# An antibody Fv against a heavy-metal-associated domain

A loop cysteine, the first of a CxxC motif, marks this site on a heavy-metal-associated domain-containing protein from Acidobacteriota.

Target: MRENVVTRLIAPEVVCDGCVNSIKKALSNIKGISKIDVEIQTKTVTIEHSPEITKGQISKALEEIGYSTQ

Starting Fv: VH: EVQLVESGGGLVKPGGSLKLSCAASGFTFSDYEMSWVRQTPEKRLEWVAMISRDGSEKYYPDSVKGRFTISRDNAKNTLYLQMSSLRSEDTAMYYCARDNGLGDFEYWGQGTLVTVSS VL: DIQMTQSPASQSASLGESVTITCLASQTVFDELAWYQQKPGKSPQLLIYAADKLADGVPSRFSGSGSGTKFSFKISSLQAEDFVSYYCQQYFYRAKTFGGGTKLEIK

Backbone model:
Amino acid sequence: MRENVVTRLIAPEVVCDGCVNSIKKALSNIKGISKIDVEIQTKTVTIEHSPEITKGQISKALEEIGYSTQ
Amino acid sequence: EVQLVESGGGLVKPGGSLKLSCAASGFTFSDYEMSWVRQTPEKRLEWVAMISRDGSEKYYPDSVKGRFTISRDNAKNTLYLQMSSLRSEDTAMYYCARDNGLGDFEYWGQGTLVTVSS
Amino acid sequence: DIQMTQSPASQSASLGESVTITCLASQTVFDELAWYQQKPGKSPQLLIYAADKLADGVPSRFSGSGSGTKFSFKISSLQAEDFVSYYCQQYFYRAKTFGGGTKLEIK
């Protein structure tokens, strides 16, 4: 069994439910992502995914819909 | 009842500046994201600025980035749009709009007309 | 920016008929699409959000459907007040974009 990896990103522009909905939909479209948590108070996007998915792919997906990541 | 009342529109020459205001009432202003949306003489609708509830995050399309600044004063229940380096293509009716929290706009003001002309 | 292509630009119809307006998104917007009505001299009013959900107080003769890139807006049993303009808007992308509009005219 390949172990899933957890990636955490800071997205400072996450301030609303619409932001959360769009991020979850964009990331859910990526095969290999199993869990997505977005916390507005901490601006943190937490993703559980298979190891072949990279932090760069996740960041690029968020940037394409308008959210910068740190 | 939710009310949004824009003001500050007028005639300005290219390269000029103008500051729009939107007075909000009938709701807790600081709980909502706000946007400016404009309608051109050709009747096209264009979103031009967004501001977060506390004013800390702002977002603009490329067409106005660097020329327009959205701001808010939550103590005065007022939204602002500072426009500079105005061009003829900025001629439009400017609407203040309240975000439903999802990105669609349920409440709009009546608009204030900005005309940029020599 | 994502482009929203709305068609037709204008449509003629008679009272009591049904009409359908289409929006095409250049990339998926999932179900994050709204429809607005705009009467002459007035600001837009939200009719449909989330592609198919009626906003409060909107008559049931208005409906929306679609997901992804293709969306339809339908008015059944046209009333005199329905002969105005309509716009779609995507709100999936942070930069919101609107369709070019459809003017509905009485025949």

All structures and effects here come from a predictive model, and real binding may differ. HC and LC mark the binder's heavy and light chains, each numbered sequentially. Each trial modifies the reference, the best design so far.

## The cysteine loop and its surroundings

Trial 1 changes HC G to L at position 101, where the glycine forms a backbone hydrogen bond with target G18. The change is predicted to weaken binding. No reliable pose emerges, and such a close backbone approach probably leaves little room for a side chain.

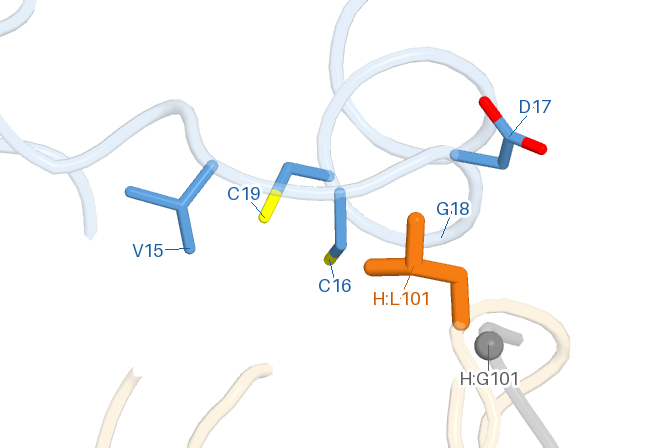
HC G to L at position 101, overlaid on the earlier pose near target C16, D17 and G18, with the old side chain gray, the new one orange and the target blue. Here and below, any dashes link polar atoms that lie close in one sampled model; the text goes by what most predictions agree on, which may be fewer bonds.

Trial 2 changes LC R to G at position 94. The arginine forms a salt bridge with target E13, hydrogen-bonds to the backbone of I65 and G66, and lies against Y67. Predicted affinity worsens. The model cannot place the variant with confidence; glycine gives up the charge and packing, and may loosen the loop.

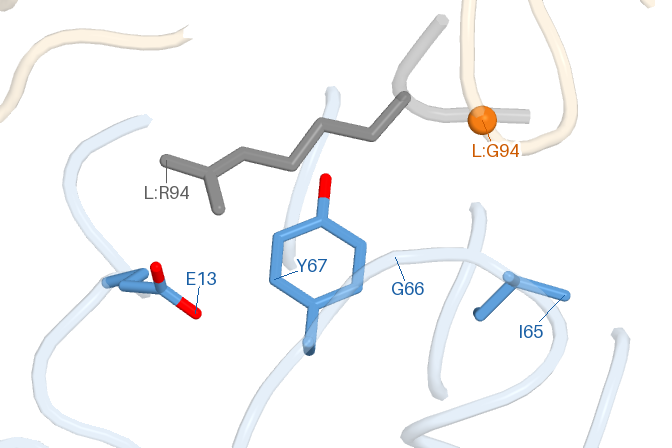
LC R to G at position 94, overlaid on the earlier pose beside target E13, I65, G66 and Y67.

Trial 3 changes HC E to L at position 33, which rests on target C16. Computationally, this binder compares favorably with the reference and replaces it. Leucine keeps the same contact, and likely suits the cysteine better than a partly buried carboxylate does.

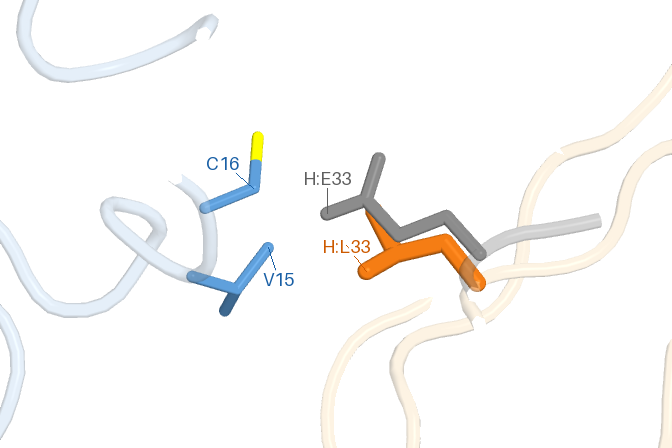
HC E to L at position 33, with target V15 and C16.

## The helix face and the adjoining loop

Trial 4 changes LC E to R at position 32. The glutamate hydrogen-bonds to target S22 and pairs with K25. Following the change, the binder is expected to bind far more weakly. Its pose is uncertain, but a positive charge facing the lysine plausibly turns attraction into repulsion.

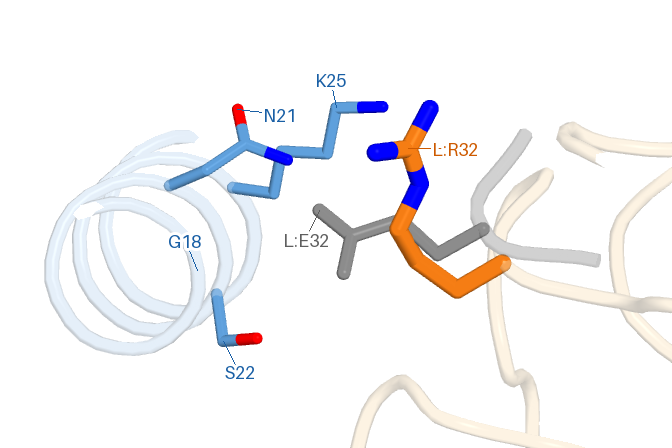
LC E to R at position 32, near target N21, S22 and K25.

Trial 5 changes HC S to V at position 52, which sits against target V15. Adding valine should make binding weaker. The V15 contact persists, but neighboring HC R53 loses a hydrogen bond to that residue's backbone, so the branched side chain may be nudging the loop.

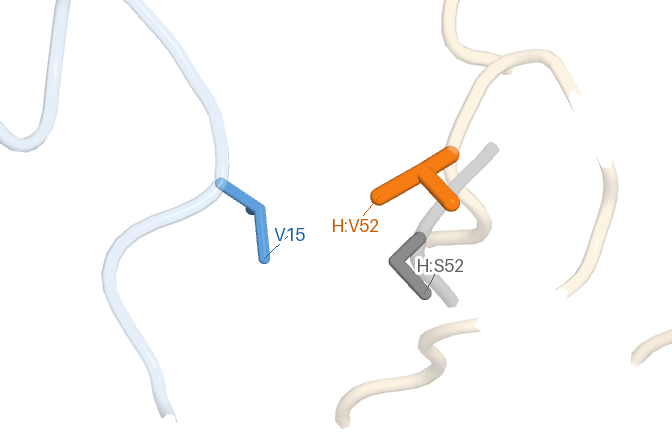
HC S to V at position 52, with target V15.

Trial 6 changes HC L to M at position 102, which leans on target D17. The model suggests the binder will bind about equally well, and the leucine stays. Methionine touches both D17 and G18, apparently a fair substitute of similar size.

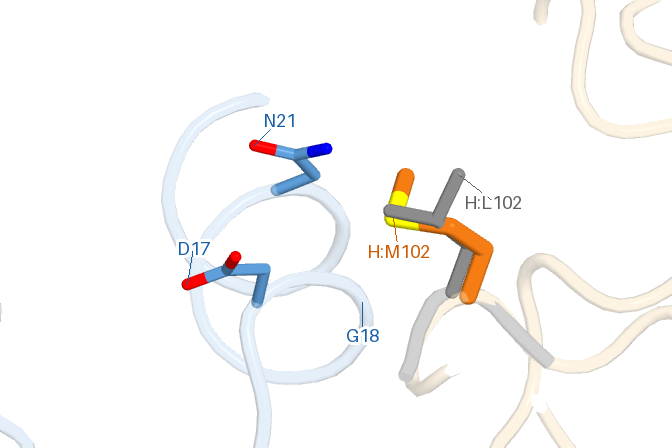
HC L to M at position 102, with target D17, G18 and N21.

Trial 7 changes LC F to S at position 30, where the ring covers target K25 and N29. This weakens predicted binding. Serine only grazes K25, probably being too short to cover this stretch of helix.

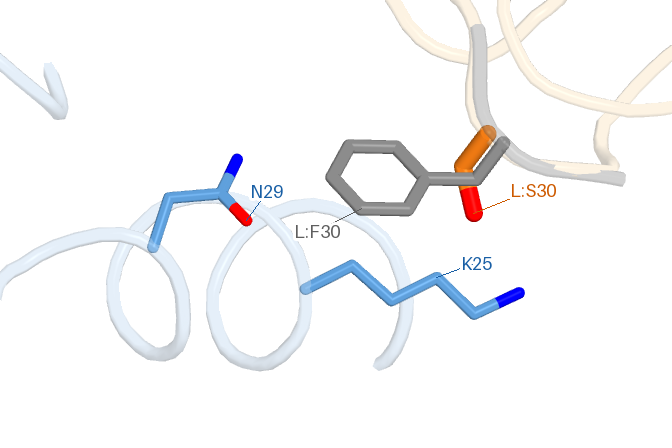
LC F to S at position 30, with target K25 and N29.

Trial 8 changes HC L to S at position 102, again the residue against target D17. Modelled affinity worsens. Serine loses D17 and hardly reaches G18, suggesting that the position needs some nonpolar bulk.

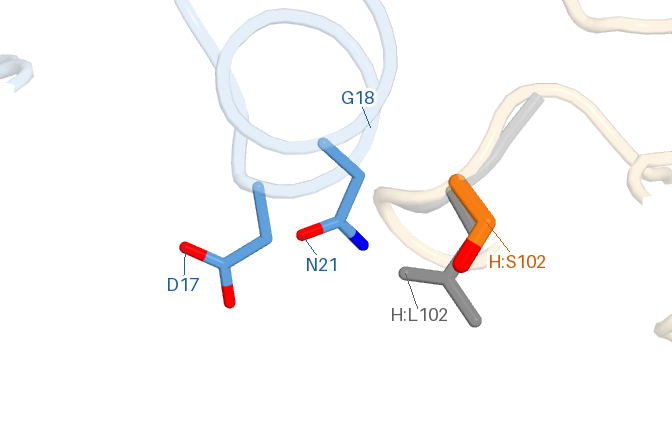
HC L to S at position 102, with target D17, G18 and N21.

## Around the acidic residues

Trial 9 combines HC E to N at position 57, HC N to S at position 100, and LC Y to F at position 93. HC E57 touches target V15 and the like-charged E13, HC N100 has no stable contact, and LC Y93 lies on target E64 and I65. Computationally, the variant compares favorably, and all three changes enter the reference. HC N57 touches only V15, HC S100 makes no lasting contact, and LC F93 keeps both partners. Relief of repulsion with E13 is a plausible reason, though no change is tested alone.

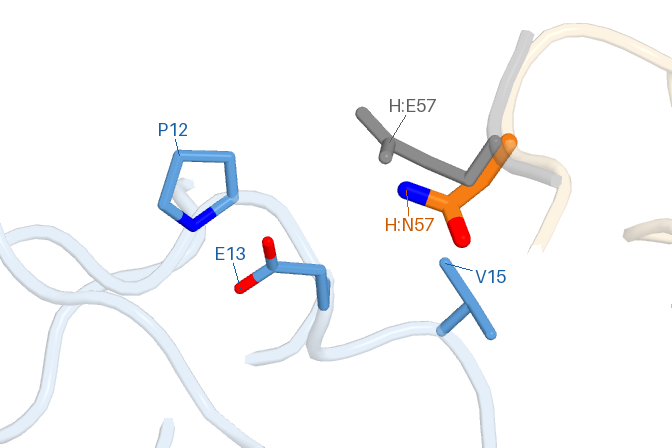
HC E to N at position 57, with target P12, E13 and V15.

Trial 10 changes HC R to K at position 53, which in the current reference has no consistent target contact. The binder is then predicted to bind more strongly and becomes the reference. Lysine makes no steady contact either. LC E32 gains packing against target K25, but the contacts do not really explain the improvement.

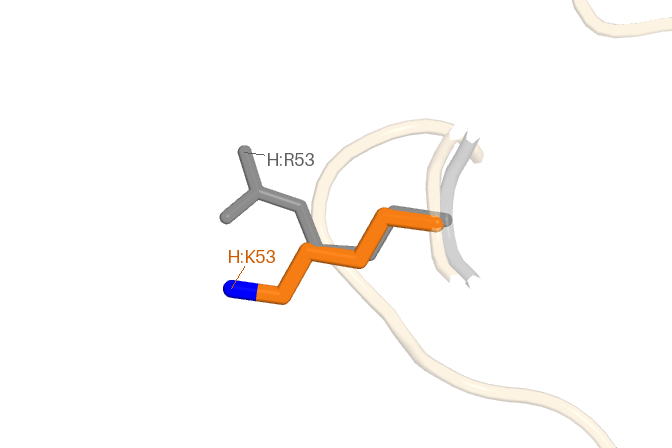
HC R to K at position 53, with no target residue near enough to draw.

## The light chain along the helices

Trial 11 changes LC E to R at position 32, Y to F at position 91, and F to W at position 92. LC E32 engages target S22 and K25, and LC Y91 brushes S22. LC F92 lies across target S22, A26 and I65, hydrogen-bonding to S22 through its backbone. Together these changes should make binding much weaker. No dependable pose results. The charge reversal alone did similar damage in trial 4, so the aromatic swaps cannot be judged.

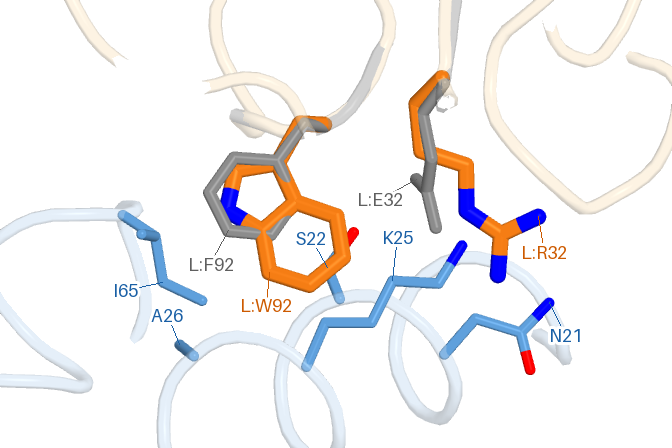
LC F to W at position 92 and E to R at position 32, overlaid on the earlier pose near target S22, K25, A26 and I65.

Trial 12 changes LC F to Q at position 93, whose ring rests on target E64 and I65. With glutamine, the binder is expected to bind worse. It still touches I65 and adds a hydrogen bond to the E64 backbone, which seemingly does not repay the loss of the ring.

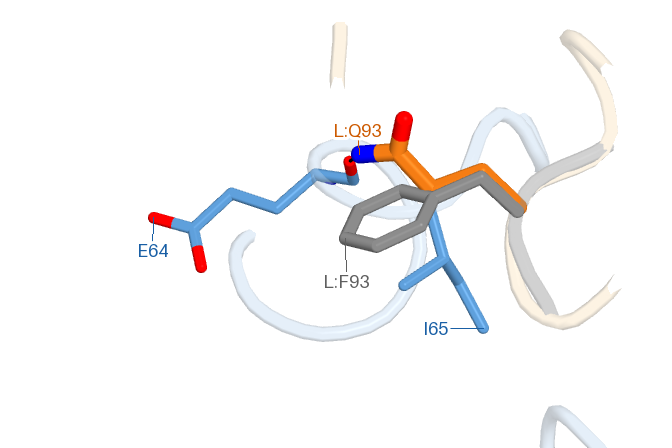
LC F to Q at position 93, with target E64 and I65.

## The heavy chain on either side of the cysteine

Trial 13 changes HC L to F at position 102, over target D17. This weakens computed binding. The ring touches D17 and G18, and LC F92 picks up target K25, but LC F30 loses N29 and LC E32 stops packing on K25. A rigid, larger side chain may shift the Fv in a way that methionine does not.

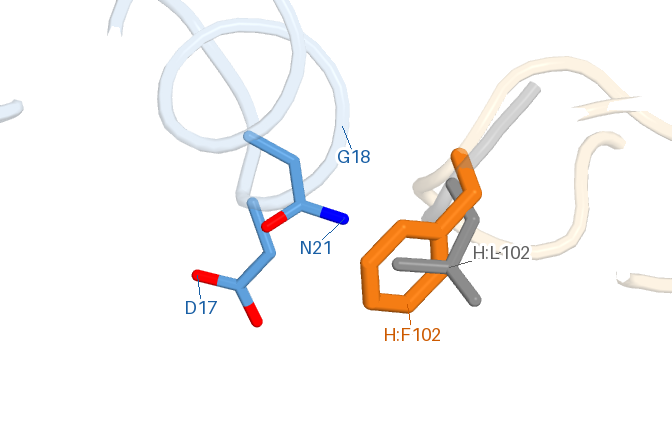
HC L to F at position 102, with target D17, G18 and N21.

Trial 14 changes HC N to V at position 57, next to target V15. Predicted affinity improves, and valine joins the reference. It contacts both E13 and V15, although LC F93 slips off target E64. Valine probably restores packing on E13 without the original glutamate's repulsion.

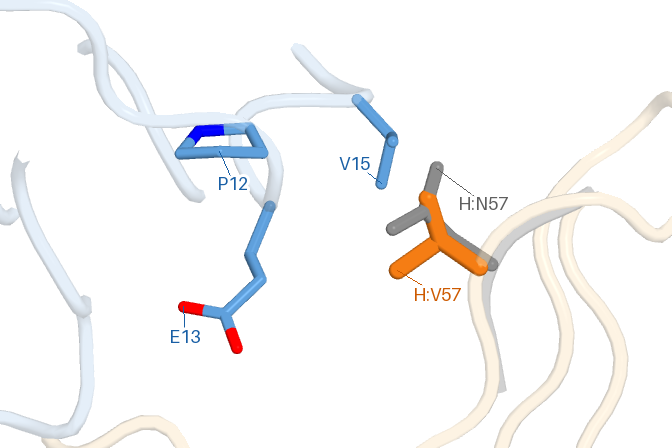
HC N to V at position 57, with target P12, E13 and V15.

## Both chains across the site

Trial 15 combines HC S to F at position 52, LC F to N at position 30, and LC E to S at position 32. The old residues touch, respectively, target V15, K25 and N29, and S22 and K25. Computationally, the variant compares very unfavorably with the reference. Its pose is unresolved. Crowding at V15 and a weaker hold on K25 could both contribute, but their shares cannot be separated.

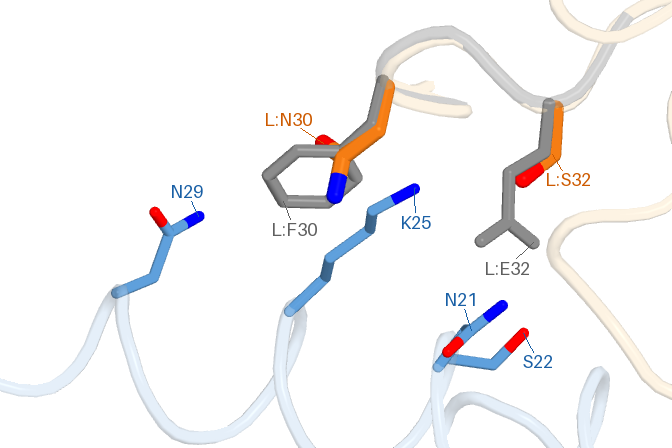
LC E to S at position 32 and F to N at position 30, overlaid on the earlier pose near target S22, K25 and N29.

Trial 16 combines HC Y to L at position 59, LC F to H at position 30, and LC R to T at position 94. HC Y59 skims target G66, LC F30 covers K25 and N29, and LC R94 spans E13 and I65 through Y67. Following these changes, modelled binding is weaker. LC T94 keeps the backbone hydrogen bonds but not the E13 salt bridge, and LC H30 reaches only K25. HC L59 meets E13 and LC F93 regains E64, while HC V57 leaves E13 and HC L102 leaves D17. The missing salt bridge is one likely cost among several.

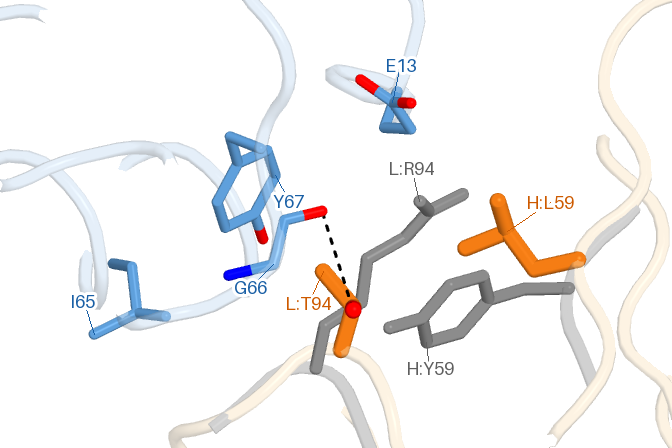
LC R to T at position 94 and HC Y to L at position 59, with target E13, I65, G66 and Y67.

## What this target wants

The best design is the one from trial 14, predicted to bind far better than the start and with a confidently modelled interface. It carries HC L33, K53, V57 and S100, and LC F93.

Final Fv: VH: EVQLVESGGGLVKPGGSLKLSCAASGFTFSDYLMSWVRQTPEKRLEWVAMISKDGSVKYYPDSVKGRFTISRDNAKNTLYLQMSSLRSEDTAMYYCARDSGLGDFEYWGQGTLVTVSS VL: DIQMTQSPASQSASLGESVTITCLASQTVFDELAWYQQKPGKSPQLLIYAADKLADGVPSRFSGSGSGTKFSFKISSLQAEDFVSYYCQQYFFRAKTFGGGTKLEIK

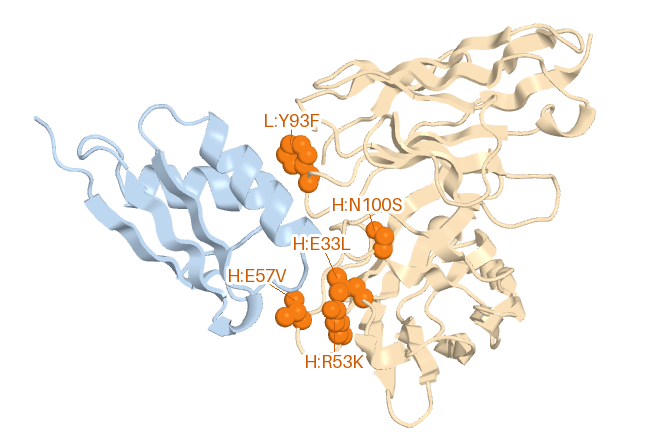
The final complex, with the target pale blue, the binder pale orange and side chains that differ from the start as orange spheres.

Around target E13, V15 and C16, the predictions favor aliphatic side chains at HC 33 and 57 and a small serine at HC 52. Against target D17 and G18, they favor glycine at HC 101 and leucine or methionine at HC 102. Lysine is preferred to arginine at HC 53, for unclear reasons.

On the light chain, the favored design pairs LC D31 and E32 with target K25, and LC R94 with target E13. Aromatic rings at LC 30, 92 and 93 cover the helices, though position 92 is never varied alone.

The predictions argue against like charges facing target K25 or, less certainly, E13. They also disfavor added bulk at HC 52, 101 or 102, a small polar residue at HC 102, polar replacements for the rings at LC 30 and 93, and removal of the LC R94 side chain.